Substitutions in a minibinder against an AraC family transcriptional regulator

The target is an AraC family transcriptional regulator from Spirosomataceae.

Target sequence: MTAKPNNHLLMTLRIKNMVCDRCLRSVQRVLEALGLTVETIELGRVEVRTWPETISRETVQQALEAEGFALIDDPKATLAEQLKVLLINEVHHAHERPAHQNVSDFLSQKLGYDYTYLSQLFSTQTGQTIERFLISQRIERAKALLQEGELPIADIAFQLGYSSVPHFTNQFRKEVGKTPAQFRKEPTGRRTLDAV

Starting binder sequence: EEFYLPPPSEEEAGPFYYEGDRRVSESESLAYWRSLSDEELEVLLREFYDFYEELKEAAKRGSERARREAYDTLLVIRLLRRYMEERRRRQ

A model of the two together, with the target as the first chain:
Amino acid sequence: MTAKPNNHLLMTLRIKNMVCDRCLRSVQRVLEALGLTVETIELGRVEVRTWPETISRETVQQALEAEGFALIDDPKATLAEQLKVLLINEVHHAHERPAHQNVSDFLSQKLGYDYTYLSQLFSTQTGQTIERFLISQRIERAKALLQEGELPIADIAFQLGYSSVPHFTNQFRKEVGKTPAQFRKEPTGRRTLDAV
Amino acid sequence: EEFYLPPPSEEEAGPFYYEGDRRVSESESLAYWRSLSDEELEVLLREFYDFYEELKEAAKRGSERARREAYDTLLVIRLLRRYMEERRRRQ
Repeated sequence: MTAKPNNHLLMTLRIKNMVCDRCLRSVQRVLEALGLTVETIELGRVEVRTWPETISRETVQQALEAEGFALIDDPKATLAEQLKVLLINEVHHAHERPAHQNVSDFLSQKLGYDYTYLSQLFSTQTGQTIERFLISQRIERAKALLQEGELPIADIAFQLGYSSVPHFTNQFRKEVGKTPAQFRKEPTGRRTLDAV
Repeated sequence: EEFYLPPPSEEEAGPFYYEGDRRVSESESLAYWRSLSDEELEVLLREFYDFYEELKEAAKRGSERARREAYDTLLVIRLLRRYMEERRRRQ
């Protein structure tokens, strides 16, 4: 497999583990330190305009790995990372999905594959189901919202796309071990923040 | 079992009734409640009532979302209370 600059102005890099805004700055810094010119950067994807002929793909890969990232070449791994980014965006950035469209239909429509295939692929590539990943992301966001401010718990549930407050409460308690109200009242720092 | 509730009134705390035999409960919630102690279920029930009161206040201020969510919360409260009563009878 030979990757070479084609006289094209832009090359797309897909990058594993670039799933937060802080990650964007880290990846950009790594690539620019190697001499690549970053034109655009978003979760999981970078477009570069300049790739020095003196910099091998392996050098870029090693530099990214030193920061906990990786280049993705495998089509299945690429699709799994695209799924992650869509799910993270759904939880942390927007309610752009219509309220009546379920997540499975949204993912299928966005990516062009049936949900059964996407579900199996995600499980194989990541070791967890799409539903588990989505729940974990929603719970992480819920914890942050509960700690940051005074939003009513009902508003937090709605913002995170839960169908009802009791559903949110049941799921949060199942995942965290205490209700959202109990978690908000926890005085400080001794929260159990294990695997979510 | 399916719950049908008349349009909510803030002062109505009367008994709920079913419309036909369609269930309202979600299987995931029931499985989870089955794993909880009686004390833990009481905590959940109290939390659900607290949420309902918050939703009622928002509905009074004109929030249609809060009104619909209050109605759904009452349905879940009724289901949880029935489950707790049935569980106690089997013990």

All structures and outcomes here are computed rather than measured, and real binding may differ.

Round 1. E40S + E47H, both in helix 2 of the binder, is predicted to be deleterious. Two carboxylates give way to a small hydroxyl and an imidazole. Neither this variant nor the starting design can be placed reliably on the target, so contacts cannot explain the difference. The starting design is kept.

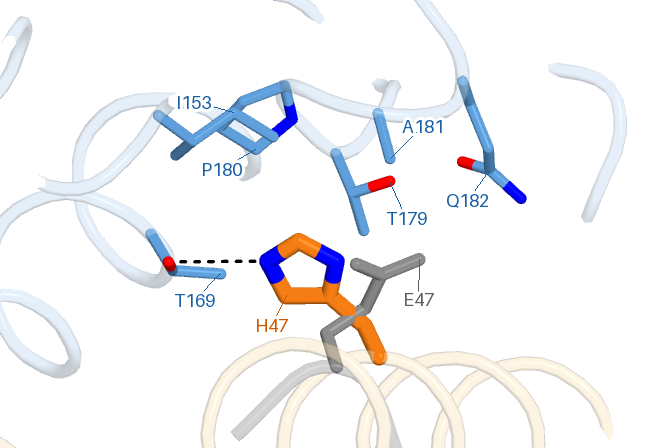
Binder substitution E47H near target T169, T179 and A181, with the old side chain in gray, the new one in orange and target residues in blue. Dashes in these pictures mark polar contacts in a single prediction; the text goes by what most predictions agree on, which may be fewer bonds.

Round 2. W33R + R65F gives a poorer predicted binder. Helix 1 trades an aromatic ring for a positive charge, and helix 3 does the reverse. The binding mode remains uncertain, and neither substitution can be blamed separately.

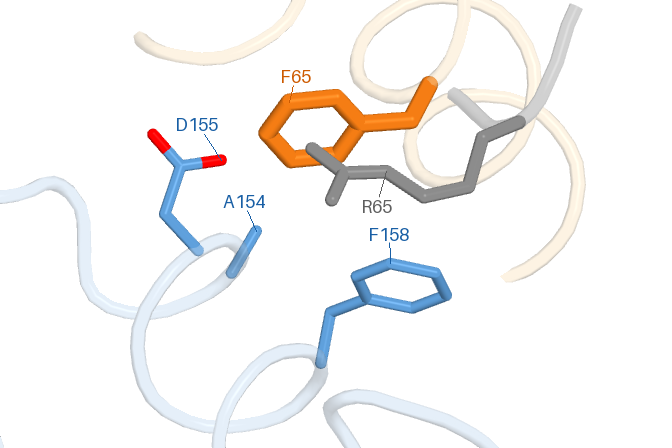
Binder substitution R65F with target A154, D155 and F158.

Round 3. D72Q, in helix 3, is predicted to be beneficial. The binder now takes up a defined position, with Q72 lightly brushing target S163 and S164. A neutral amide may be easier to accommodate there than a carboxylate, which is costly to strip of water, although so light a contact is thin evidence. D72Q is carried forward.

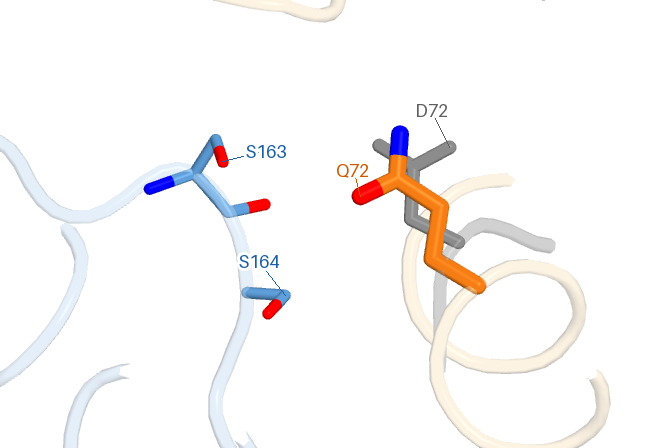
Binder substitution D72Q beside target S163 and S164.

Round 4. With F51M, in helix 2, the modelled interaction gets weaker. In the best design so far, F51 rests against target I153, V165 and T169, a largely nonpolar patch. With methionine, the binder no longer has a dependable placement. Hydrophobicity alone thus seems insufficient, and a flexible chain may fit this patch less well than a more rigid group.

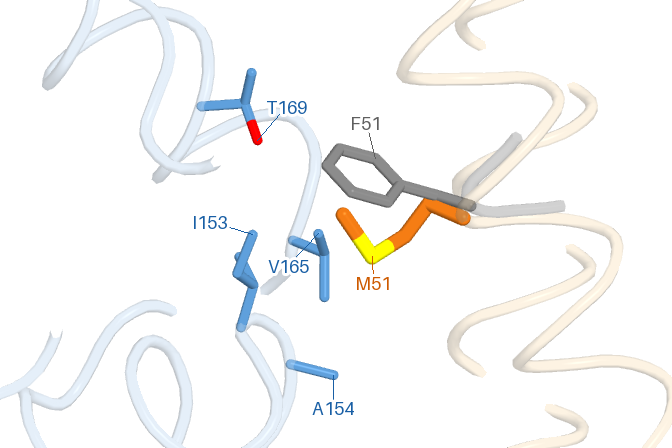
Binder substitution F51M with target I153, A154, V165 and T169.

Round 5. R22H + F48R brings a large predicted loss. Binder R22, in a loop, has no persistent target contact at this stage, whereas F48 in helix 2 lies against target P166 and T169. The variant has no well-defined binding mode. Putting a charge where an aromatic ring meets a proline is the likelier cause, but the pair does not isolate it.

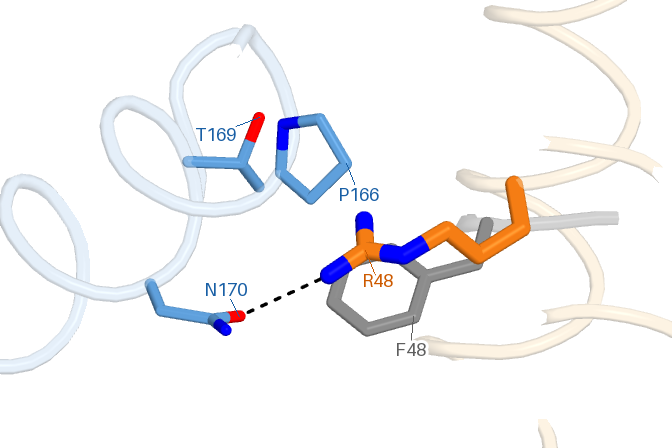
Binder substitution F48R with target P166, T169 and N170.

Round 6. E19D + T73I is computed to be strongly unfavorable. Beforehand, binder loop residue E19 only grazes target G161, while T73 in helix 3 sits against target P166. Afterward, the arrangement of the complex is uncertain. The larger isoleucine could crowd the proline, or the shorter acid could disturb the loop, and the two effects cannot be separated.

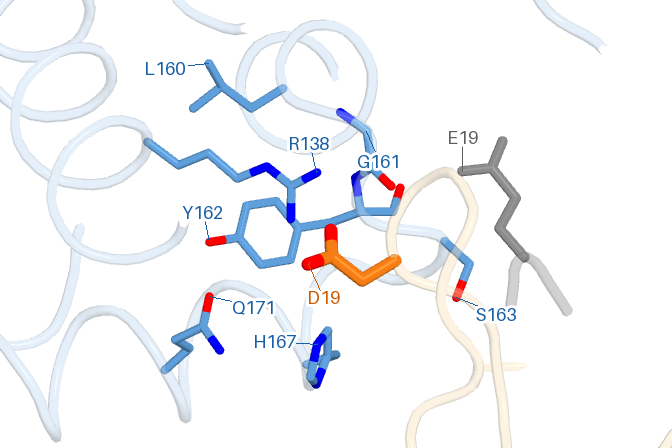
Binder substitution E19D near target G161, S163 and Q171, with the variant superimposed on the earlier design's pose.

Round 7. F51I + E69S gives a better predicted binder. Binder I51 keeps the packing against target V165 and T169, though not I153. In helix 3, E69 only skims target V165, whereas S69 hydrogen-bonds to its backbone and meets target F158. The binder shifts: D21 gains a hydrogen bond to target S104, R22 a salt bridge to target E131, and E47 contact with target T169. Meanwhile, binder E40 and L44 leave target R173, and R65 loses its salt bridge to target D155. Two more compact side chains may let the helices seat better, but neither earns the credit alone. Both are carried forward with D72Q.

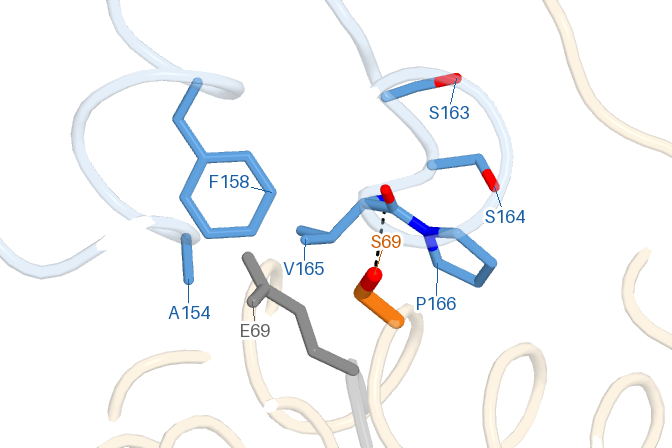
Binder substitution E69S with target F158, S164, V165 and P166.

Round 8. D21R, in a binder loop, is predicted to be neutral. D21 lies against target N102 and hydrogen-bonds to it and to S104, while arginine finds no lasting partner. The salt bridge from binder R22 to target E131 also goes, as does the packing of binder V24 against target H167. These loop contacts appear to contribute little. The best design so far retains D21.

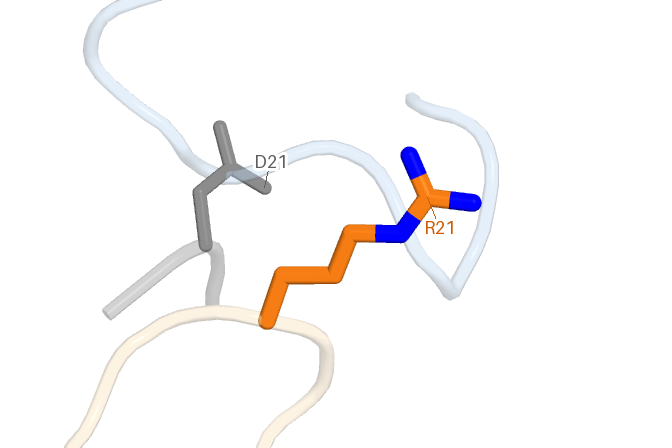
Binder substitution D21R, with the old binder superimposed on the new pose and no target residue near enough to draw.

Round 9. Y32E + F48T is predicted to be deleterious. Y32, in binder helix 1, spreads across target N170, R173 and K174 and hydrogen-bonds to the K174 backbone. Glutamate still touches K174, forming a salt bridge with it and a hydrogen bond with N170, but T48 loses the phenylalanine's contacts with target P166 and T169. The binder moves and sheds loop contacts at D21, R22 and V24. The new polar interactions apparently cannot make up for the removal of two aromatic surfaces.

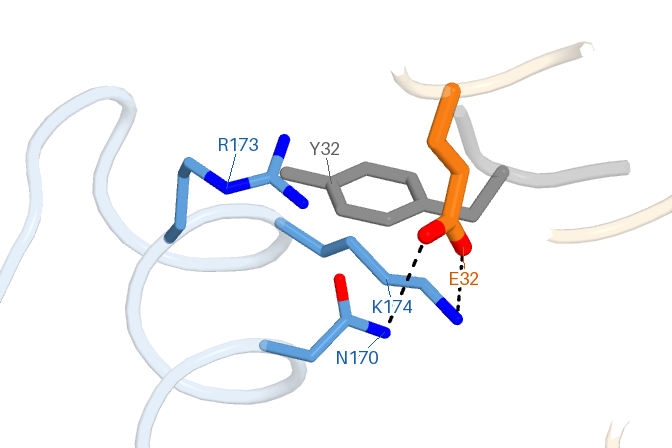
Binder substitution Y32E with target N170, R173 and K174.

Round 10. With E47R, the modelled interaction gets much weaker. Binder E47 fits against target T169, T179 and A181, hydrogen-bonding to T179 and the A181 backbone. The arginine variant cannot be positioned with confidence. A hydroxyl and a backbone NH are natural partners for a carboxylate, so the site probably needs an acceptor, a role the longer, positive arginine cannot fill.

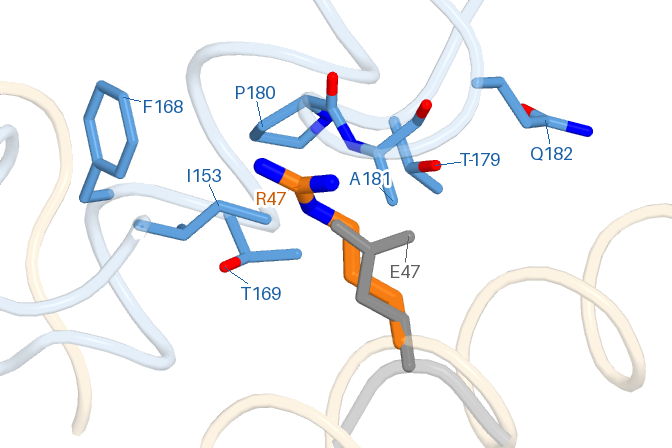
Binder substitution E47R near target T169, T179 and A181, with the variant overlaid on the earlier design's pose.

Round 11. E54R, further along helix 2, gives a far poorer predicted binder. E54 contacts target P152 and hydrogen-bonds to the backbone of target A154, near the start of a helix, where exposed NH groups generally favor a negative charge. R54 holds no consistent contact. Binder E40 regains target R173, but E47 loses its contacts with target T169 and A181, suggesting that the charge reversal unsettles more of helix 2 than one position.

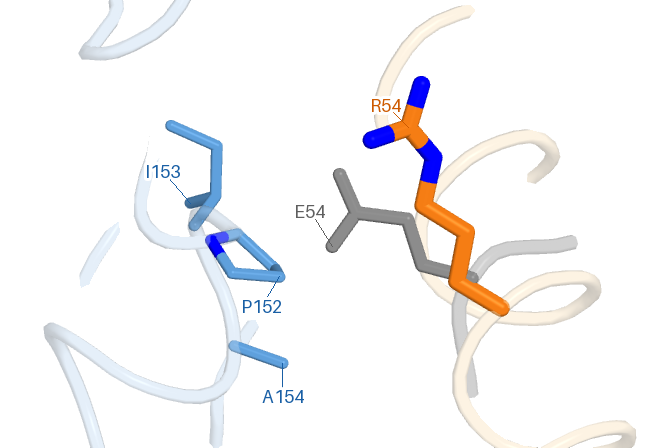
Binder substitution E54R with target P152, I153 and A154.

Round 12. I51R is computed to be strongly unfavorable. Binder I51 covers target V165 and T169, and with arginine no reliable binding mode remains. The likely reason is the cost of burying a long, charged side chain against a mostly nonpolar surface.

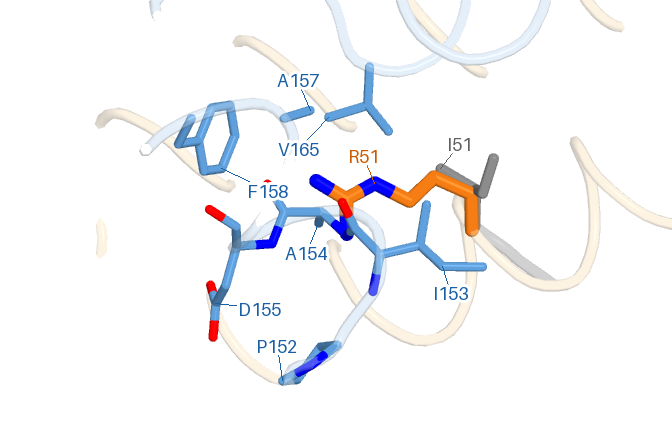
Binder substitution I51R near target I153, F158 and V165, with the variant overlaid on the earlier design's pose.

Round 13. D21P leaves the modelled interaction about as strong as before. Proline gives up the hydrogen bonds to target N102 and S104, and binder R22 and V24 again lose their partners. As the binder shifts, S29 gains a hydrogen bond to target N170, and Y32 gains one to target R173. Two very different replacements are tolerated at position 21, which suggests that its side chain is not essential. The best design so far is unchanged.

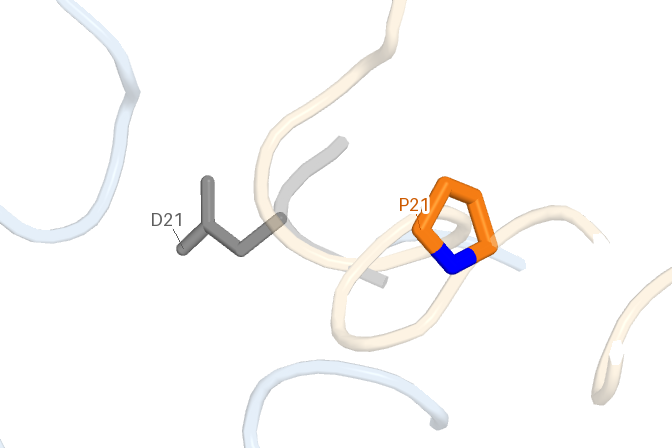
Binder substitution D21P, with the old binder overlaid on the new pose and no target residue within drawing range.

Round 14. L36F, in the loop between binder helices 1 and 2, brings a predicted loss. Leucine scarcely reaches target R173, whereas phenylalanine packs against it, and binder Y32 adds a hydrogen bond to the backbone of target N170. Contacts from binder D21, R22 and V24 disappear, but they also do so in the neutral variants. The contacts therefore do not account for this result.

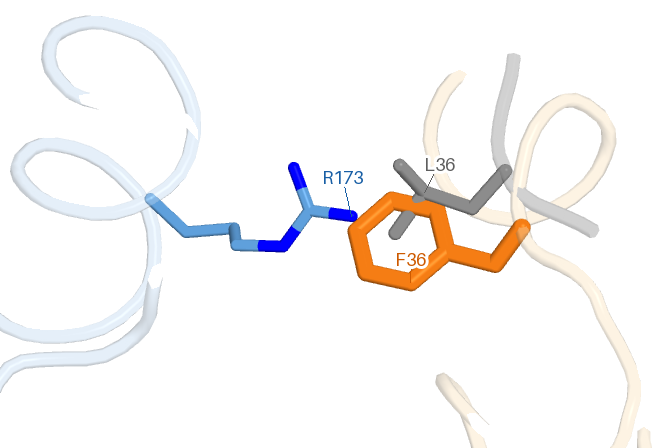
Binder substitution L36F beside target R173.

Round 15. Y17G, in a binder loop, is computed to be favorable. Tyrosine makes only glancing contact with target S164 and H167, and glycine does likewise with S163 and S164. Elsewhere, the backbone of binder P15 gains a hydrogen bond to target S164, while Y32 hydrogen-bonds to target R173 and E40 packs against it. Target V165 loses its packing with binder L55 and its hydrogen bond with S69. Removing a bulky, little-used ring may free the loop to approach through its backbone. Y17G is carried forward.

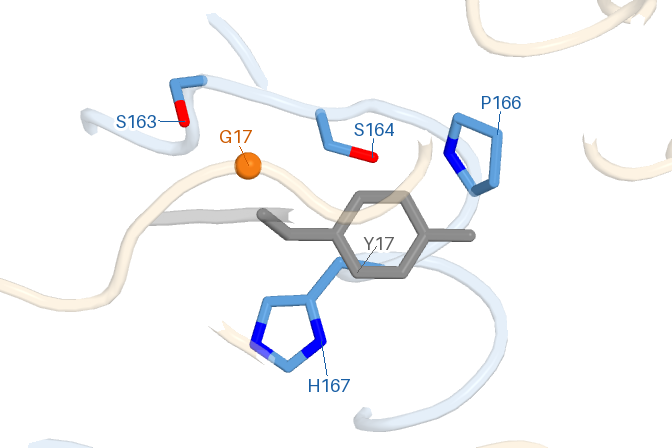
Binder substitution Y17G with target S163, S164, P166 and H167.

Round 16. F48L + V76T is predicted to be deleterious. Both new side chains still meet target P166, but L48 no longer reaches target T169. Binder F16 gains contact with P166, while E47 loses target T169, Y32 loses its hydrogen bond to target R173, and E40 its packing there. A smaller residue at 48 and a more polar one at 76, in helix 3, may cover this surface less well, though their shares are unknown.

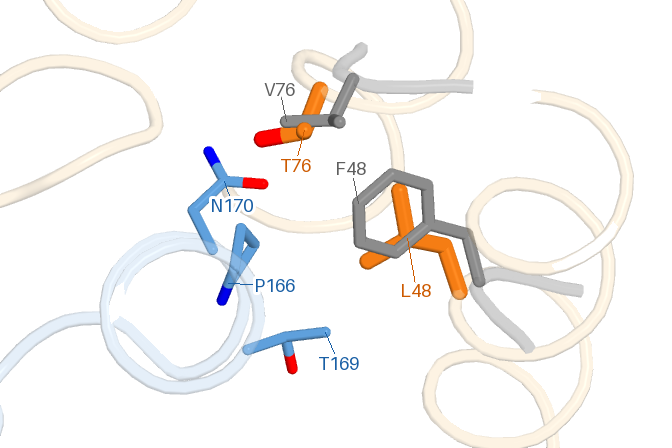
Binder substitutions F48L + V76T with target P166, T169 and N170.

Round 17. With F48Y, the modelled interaction gets weaker. Tyrosine preserves the packing against target P166 and T169 and adds a hydrogen bond to target N170, and binder D21 gains one to the backbone of target V103. However, binder W33 loses its own hydrogen bond to N170, and Q72 comes away from target S164. The hydroxyl may simply displace an existing partner while paying a price for leaving water. F48 is retained.

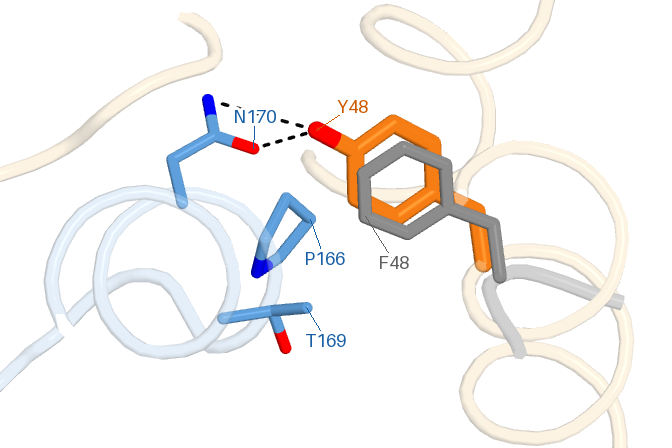
Binder substitution F48Y with target P166, T169 and N170.

The best design overall is that of round 15, carrying Y17G + F51I + E69S + D72Q. It is a far better predicted binder than the starting design, and its interface is modelled with confidence.

Final binder sequence: EEFYLPPPSEEEAGPFGYEGDRRVSESESLAYWRSLSDEELEVLLREFYDIYEELKEAAKRGSERARRSAYQTLLVIRLLRRYMEERRRRQ

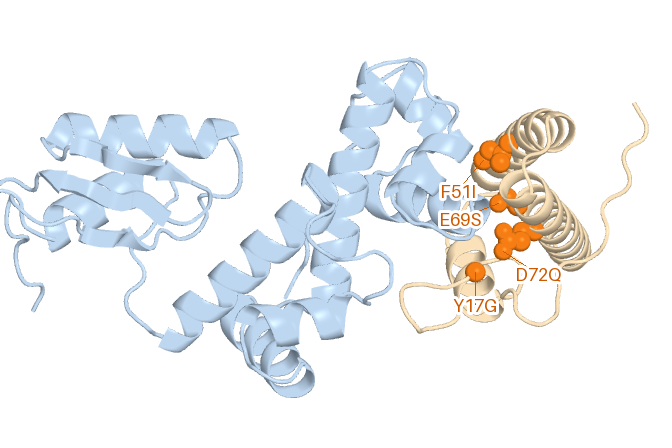
The whole final complex, with the target in pale blue, the binder in pale orange and side chains that differ from the start as orange spheres.

Against this target, the predictions favor a nonpolar center covering target I153, V165, P166 and T169. Binder position 48 does best with phenylalanine, although only the comparison with tyrosine is isolated. Position 51 suits a hydrophobic residue of limited flexibility, such as isoleucine. Binder T73 and V76 add to the packing around target P166, and L55 covers target A154 and F158.

Around this center, the predictions favor glutamate at binder 47, facing target T179 and the A181 backbone, and at 54, beside target P152. Helix 3 does better with uncharged polar residues: glutamine at 72 and, in company with I51, serine at 69. Glycine is preferred to tyrosine at loop position 17. In helix 1, Y32 lies across target N170, R173 and K174, and W33 hydrogen-bonds to N170. Binder position 21 appears permissive.

The predictions argue most strongly against arginine at binder 47, 51 or 54, and against the pairs R22H + F48R and E19D + T73I. They also disfavor methionine at 51, phenylalanine at 36 and tyrosine at 48. The last two show that adding a contact need not strengthen the modelled interaction.